The target is an AMP-binding enzyme C-terminal domain-containing protein from Streptomyces.

Target sequence: MLAVDLVRRGAARFAGRTAVHVVYPREVEDALVSHPAVGQCAVVGAPDATWAEAVTAFVTLRPGAAASEAALRDHVRARLAGCKVPKKVHFVETIPYSPVGEILRRALRDPLWEGK

Starting minibinder: RFREVARRMEELFAEDEDDEKLGEFLREMARQSSSFEEMIRNIRRRYDRSAKGIPKSSRELFIRYIMTKFRKIAAELQ

Modelled complex:
Amino acid sequence: MLAVDLVRRGAARFAGRTAVHVVYPREVEDALVSHPAVGQCAVVGAPDATWAEAVTAFVTLRPGAAASEAALRDHVRARLAGCKVPKKVHFVETIPYSPVGEILRRALRDPLWEGK
Amino acid sequence: RFREVARRMEELFAEDEDDEKLGEFLREMARQSSSFEEMIRNIRRRYDRSAKGIPKSSRELFIRYIMTKFRKIAAELQ
């Protein structure tokens, strides 16, 4: 799926295209968490004026560690195709987890889409 | 009632492959509960039994989202 660019031209666009070439959050999250400064992370799709939907990451840093958004994006670029590189990285203090260890991505994603 | 709201919440999570396990978890918590307050209490107890001490802030974010979503669905049913 070209979640980031081609959907704005089609008529039944999102409904008919959601299953093809989807960026999988876990793949990007695994790449991010491999960076030594990253503690936890979660990846979601966010609204984007240019591409309709952009790969977006939320990251916690390990205590005492530092990394810039640019450094994390470069880290992912070195490991994954360019379309999977987060357009934006938000540094946060915590990521919501369920008692069974699953990331609640909706808690991070839903506020980004309010009013859209 | 509680059961109808819980069922709709479970269905919402079950529609997304990324949320399937969360939907299953919420279904189990609802099955063990007869009210929303009891369901939240059961979810909190489940954190206490986790082998990996999930941070308190992560628990509160999860609980806050569930409470907000439950209230929104309940309002839509009224």

All structures and changes in binding described here are computed predictions, not measurements.

Problem: In the binder's first helix, F13 rests against target L104 and R106. What does F13D do?

Solution: Predicted binding is reduced. D13 makes no lasting contact, and binder L12 loses its backbone hydrogen bond to target R106. A short, charged side chain probably cannot replace the ring's packing.

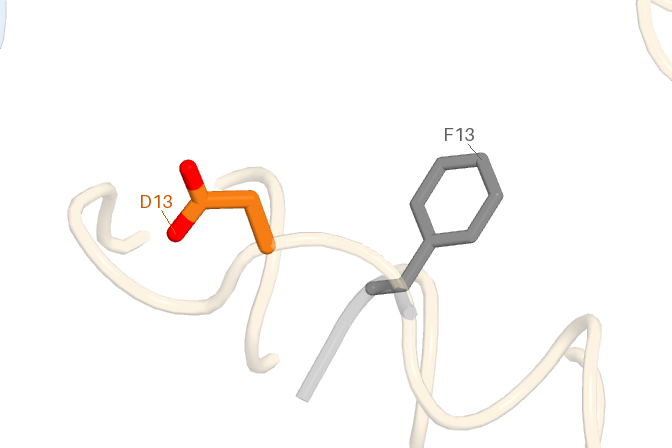
F13D, with the old binder laid onto the new pose; close-ups show old side chains gray, new ones orange and target residues blue, though none is near enough here. The close-ups each come from a single predicted structure, whose polar contacts are dashed; some don't hold up in repeat predictions, and the text doesn't count them.

Problem: Binder L22, in helix 2, touches target E102 and L104, while S58, in helix 4, hydrogen-bonds to the target's I95 backbone. How do L22Y and S58Q fare?

Solution: The pair underperforms the starting design in silico. No reliable pose emerges; either larger side chain might crowd the interface.

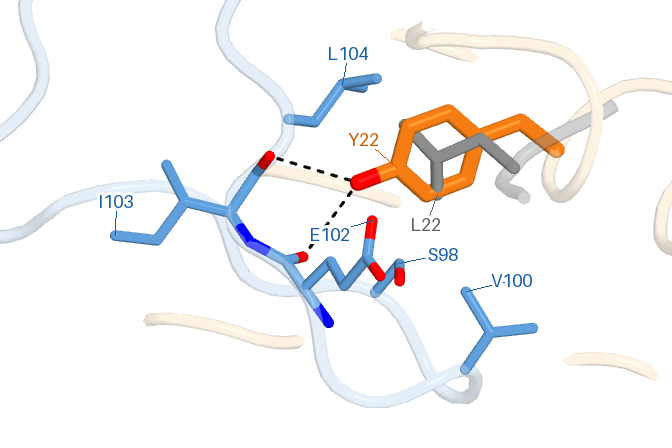
L22Y with target S98, V100, E102, I103 and L104.

Problem: Binder loop residue D16 grazes target R106, and K21, in helix 2, lies against target E102. What follows from D16N with K21M?

Solution: Predicted binding is weaker. Both new residues only brush those partners. Losing the positive charge beside E102 may matter, but neither substitution is tested alone.

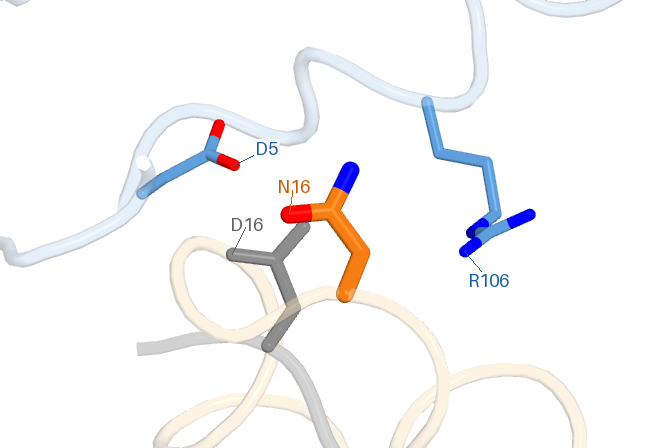
D16N with target D5 and R106.

Problem: Binder F25, in helix 2, covers target P99 and V100; F62, in helix 4, meets target Y97, S98, P99 and L104. What about F25G with F62W?

Solution: Predicted binding is greatly reduced, and the binder's placement is uncertain. Removing one ring and enlarging another may spoil the fit around the target loop.

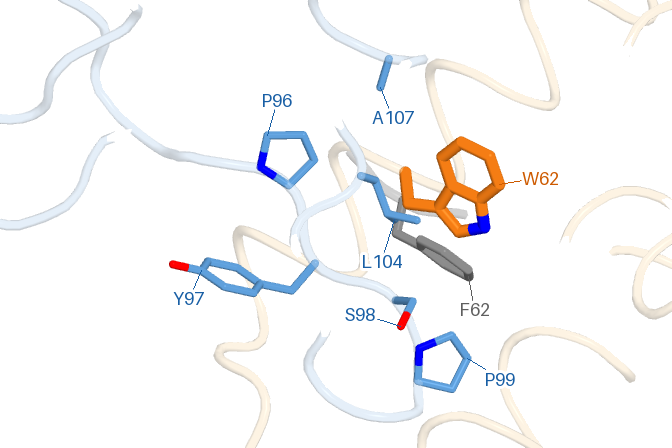
F62W with target Y97, S98, P99 and L104.

Problem: Binder D18, in helix 2, lightly touches target P25 and R105. Does D18E matter?

Solution: Predicted binding is improved, and D18E joins the running best. E18 only skims target L6, R8, P25 and R105, which hardly explains the gain, although binder D16 acquires a salt bridge to target R106.

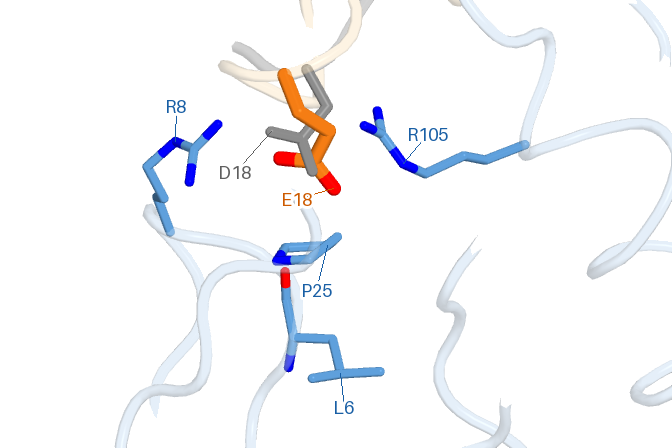
D18E with target L6, R8, P25 and R105.

Problem: Binder Y47, in helix 3, hydrogen-bonds to the target's Y97 backbone and, like F62, lies along target Y97 to P99. How do Y47V and F62I fare?

Solution: They underperform heavily in silico, with no dependable pose. Valine lacks tyrosine's reach and hydroxyl, a plausible cost, though I62 may contribute.

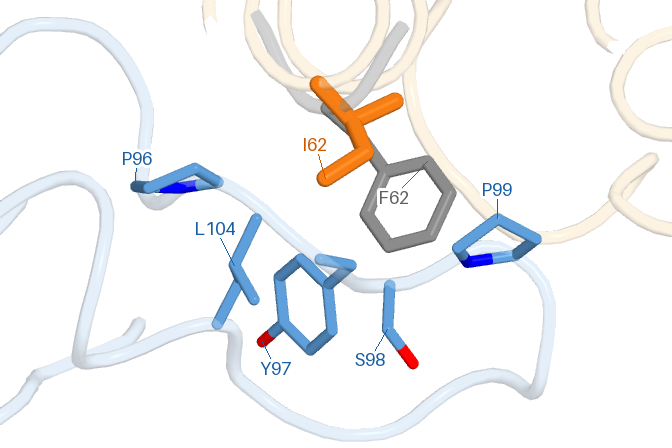
F62I with target Y97, S98, P99 and L104.

Problem: What if F62L alone replaces the binder's ring against target Y97, S98, P99 and L104?

Solution: Predicted binding is far weaker, and the complex cannot be modelled reliably. Being hydrophobic is apparently not enough at this position.

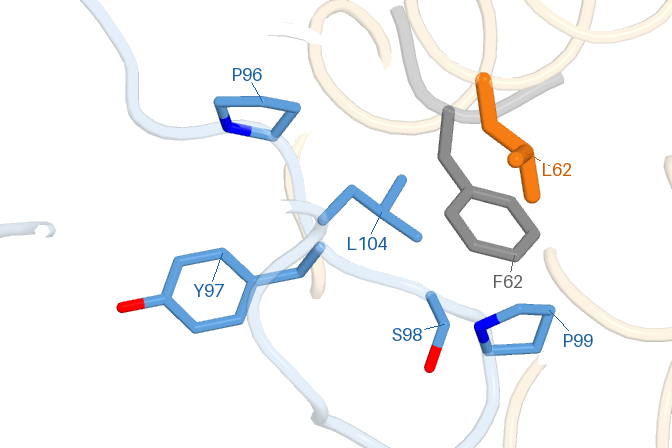
F62L with target Y97, S98, P99 and L104.

Problem: F62T puts a small, polar side chain against that same target patch. What happens?

Solution: It outperforms the running best in silico and is kept. T62 hydrogen-bonds to the target's Y97 backbone while touching Y97 and L104. Binder K21 gains a salt bridge to target E102, though binder D16 loses its bridge. Satisfying an exposed backbone group probably repays the lost ring packing, which leucine's side chain cannot do.

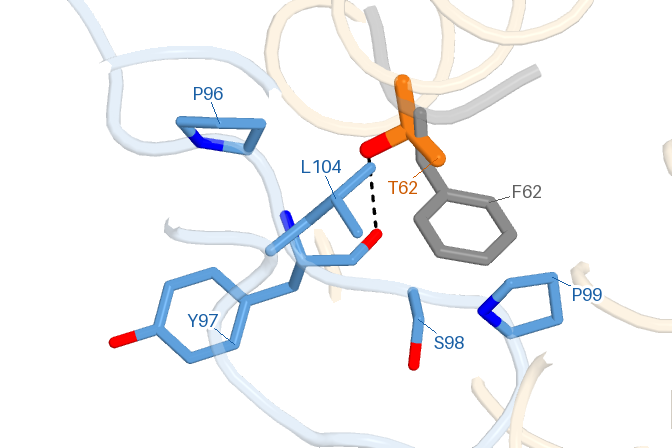
F62T with target Y97, S98, P99 and L104.

Problem: Binder F13 now touches target R106, F25 covers target P99 and V100, and S58 hydrogen-bonds to target T94, I95 and Y97. What do F13Y, F25W and S58Y do together?

Solution: Predicted binding is sharply reduced. No trustworthy pose results. All three side chains grow, so crowding is possible, but no single culprit can be identified.

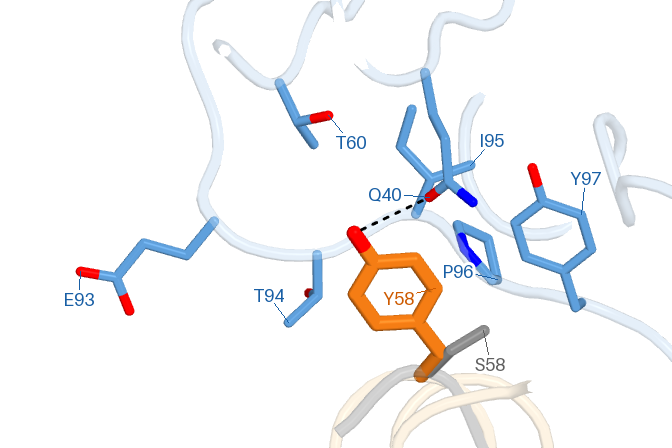
S58Y with target T94, I95, P96 and Y97.

Problem: Binder D19, in helix 2, forms a salt bridge with target R106, and Y47 bonds to the target's Y97 backbone. How do D19Q and Y47F perform?

Solution: Predicted binding is much weaker. Q19 touches target R106 and hydrogen-bonds to the I103 backbone, but the salt bridge is gone. F47 still meets target S98 and P99, without the hydrogen bond. Either loss could matter, as could binder K69 approaching the similarly charged R106.

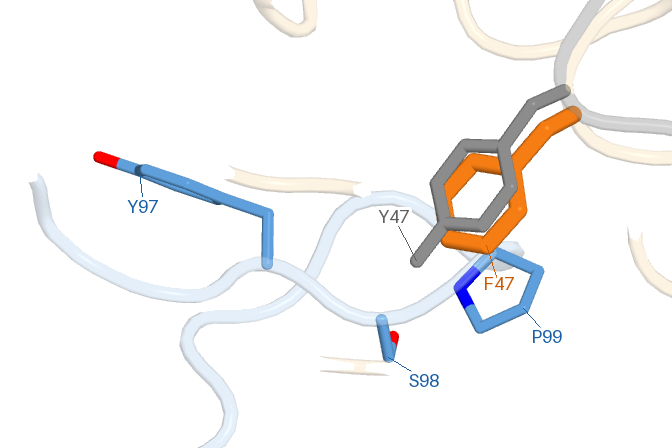
Y47F with target Y97, S98 and P99.

Problem: Binder T62 bonds to the target's Y97 backbone and rests against Y97 and L104. What does T62K bring?

Solution: It strongly underperforms in silico, leaving the pose unresolved. A long, charged side chain probably suits this partly hydrophobic site poorly.

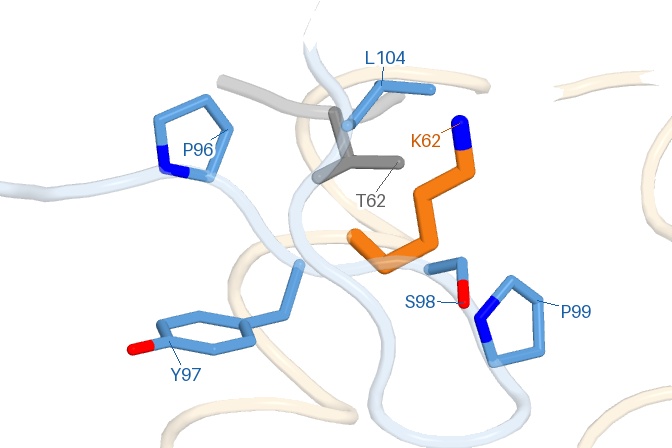
T62K with target Y97, S98, P99 and L104.

Problem: Arginine offers several hydrogen-bond donors. How does T62R fare in threonine's place beside target Y97 and L104?

Solution: Predicted binding is again greatly reduced, with no reliable placement. As with lysine, the cost of burying a charge may be responsible.

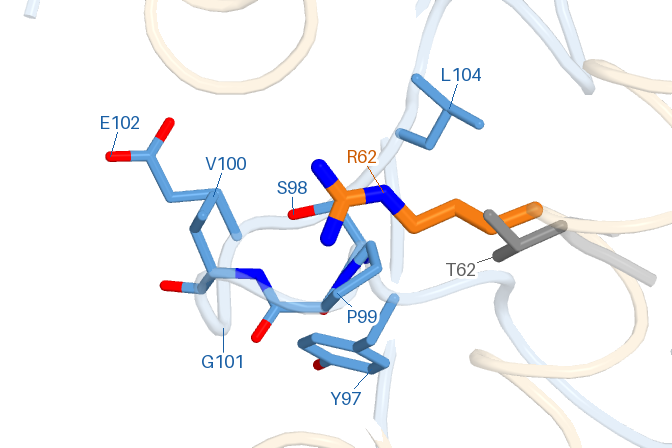
T62R laid onto the earlier design's pose, with target Y97 through E102 and L104.

Problem: Binder K21 pairs with target E102, Y47 bonds to target Y97, and K69, in helix 4, pairs with target D110. What follows from K21H, Y47M and K69H?

Solution: Predicted binding is far weaker. The new contacts are uncertain, but mostly neutral histidines would be poor salt-bridge partners, and methionine has no hydroxyl.

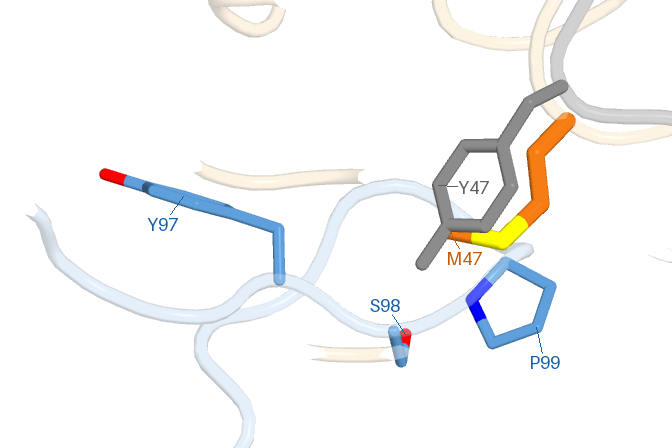
Y47M with target Y97, S98 and P99.

Problem: Binder L12, in helix 1, grazes target R106; binder K21 and helix 4's K72 form salt bridges with target E102 and E114, respectively. What about L12D, K21Y and K72M?

Solution: This trial underperforms in silico. D12 gains a bridge to R106, but Y21 only brushes target V100 and E102, M72 has no steady partner, and binder K69 loses its bridge to target D110. The lost charge pairs probably outweigh the gain.

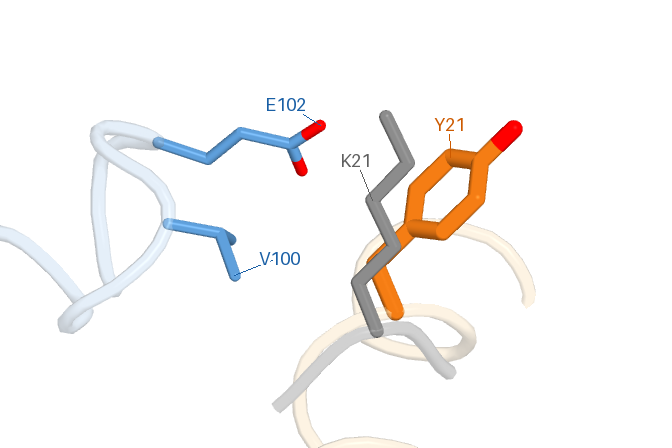
K21Y with target V100 and E102.

Problem: In the running best, binder E18 now lies against target R105 and forms a salt bridge with it. What does E18D do?

Solution: Predicted binding is reduced, so E18 stays. D18 makes only glancing contact with target R8, E102 and R105. Glutamate's extra reach seems useful, consistent with the earlier D18E result.

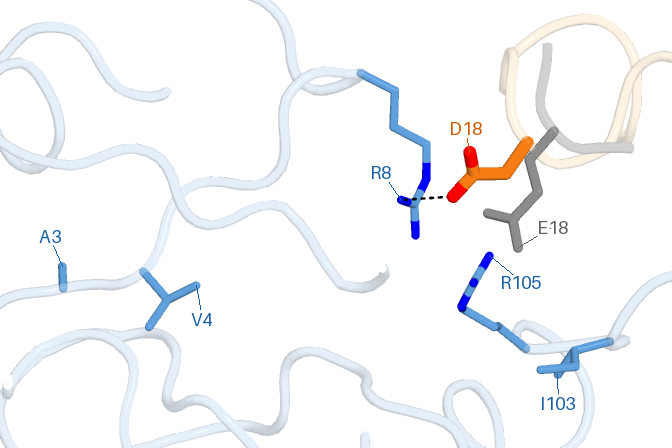
E18D with target R8, I103 and R105.

Problem: Binder loop residue A51 just reaches target P99. Does A51G make a difference?

Solution: Predicted binding is weaker. G51 has no persistent contact. So faint a lost contact explains little, though glycine may also loosen the loop.

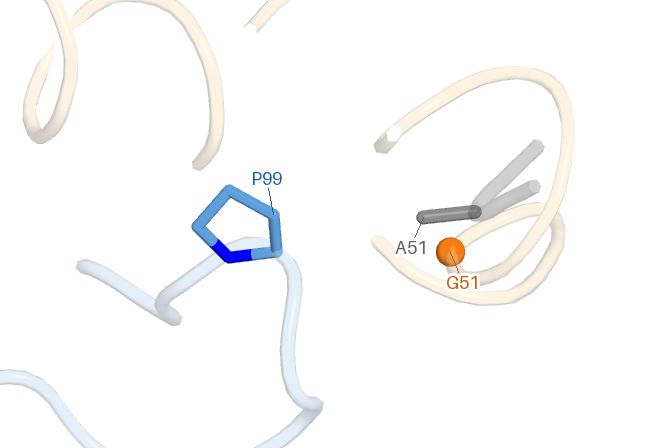
A51G with target P99.

Problem: Binder D16 skims target R106 and R109, while K21 pairs with target E102. How do D16E and K21R fare?

Solution: Predicted binding is stronger, and both substitutions are carried forward. E16 forms salt bridges with both target arginines, while R21 keeps the E102 bridge and nestles against target V100 and E102. Keeping the charges while extending their reach probably helps, though the credit cannot be divided.

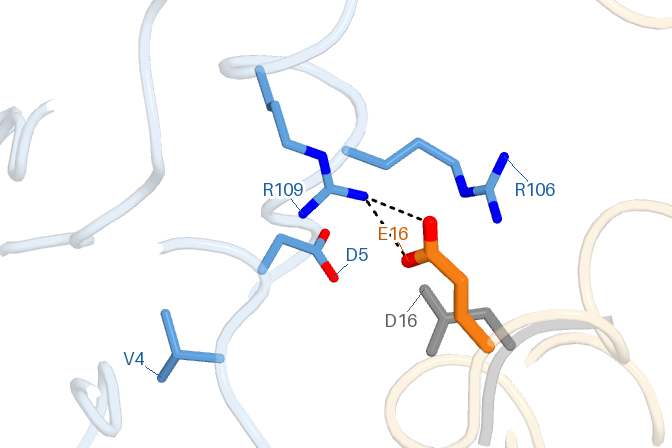
D16E with target V4, D5, R106 and R109.

Problem: Binder R46, in helix 3, grazes target P99. In helix 4, S57 touches and hydrogen-bonds to target T94, while binder T68 has no steady partner. What do R46Y, S57A and T68K do?

Solution: Together they outperform the running best in silico and are kept. Y46 rests on target P99, A57 still touches T94 without the hydrogen bond, and K68 pairs with target E114. Binder L22 gains contact with target L104, while binder E18 loses a bridge to target R109. Ring packing on proline and the added charge pair are plausible contributors, but neither is isolated.

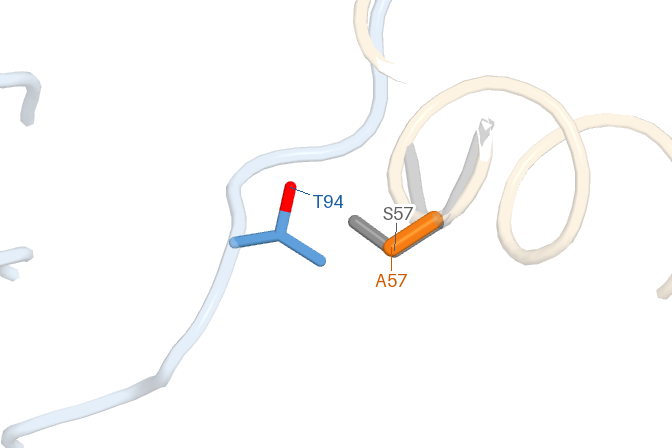
S57A with target T94.

The best design overall carries D16E, D18E, K21R, R46Y, S57A, F62T and T68K. Its interface is modelled with confidence, and its predicted binding is much stronger than the starting design's.

Final sequence: RFREVARRMEELFAEEEEDERLGEFLREMARQSSSFEEMIRNIRRYYDRSAKGIPKASRELTIRYIMKKFRKIAAELQ

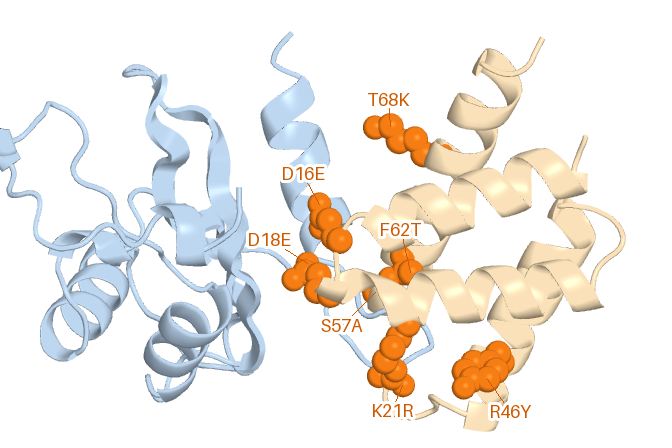
The final complex, with the target pale blue, the binder pale orange and side chains that differ from the start as orange spheres.

The predictions favor a binder that both covers the target's T94 to L104 loop and hydrogen-bonds to its backbone. Hydroxyl-bearing side chains at binder positions 47, 58 and 62 supply those bonds, while aromatic rings at 25, 46 and 47 surround target P99. Binder A57 and L61 add nonpolar contact with target T94, L22 and Y65 with target L104, and F13 with target R106.

Around this core, the predictions favor complementary charges with enough reach. Binder E16, E18 and D19 face target R105, R106 and R109, and binder R21, K68 and K69 pair with target E102, E114 and D110, respectively. They disfavor leucine or long, positive side chains at binder position 62, aspartate at 13 and glycine at 51. Combined substitutions also suggest avoiding extra bulk at 22 and 58, the loss of tyrosine at 47 and the removal of established salt bridges.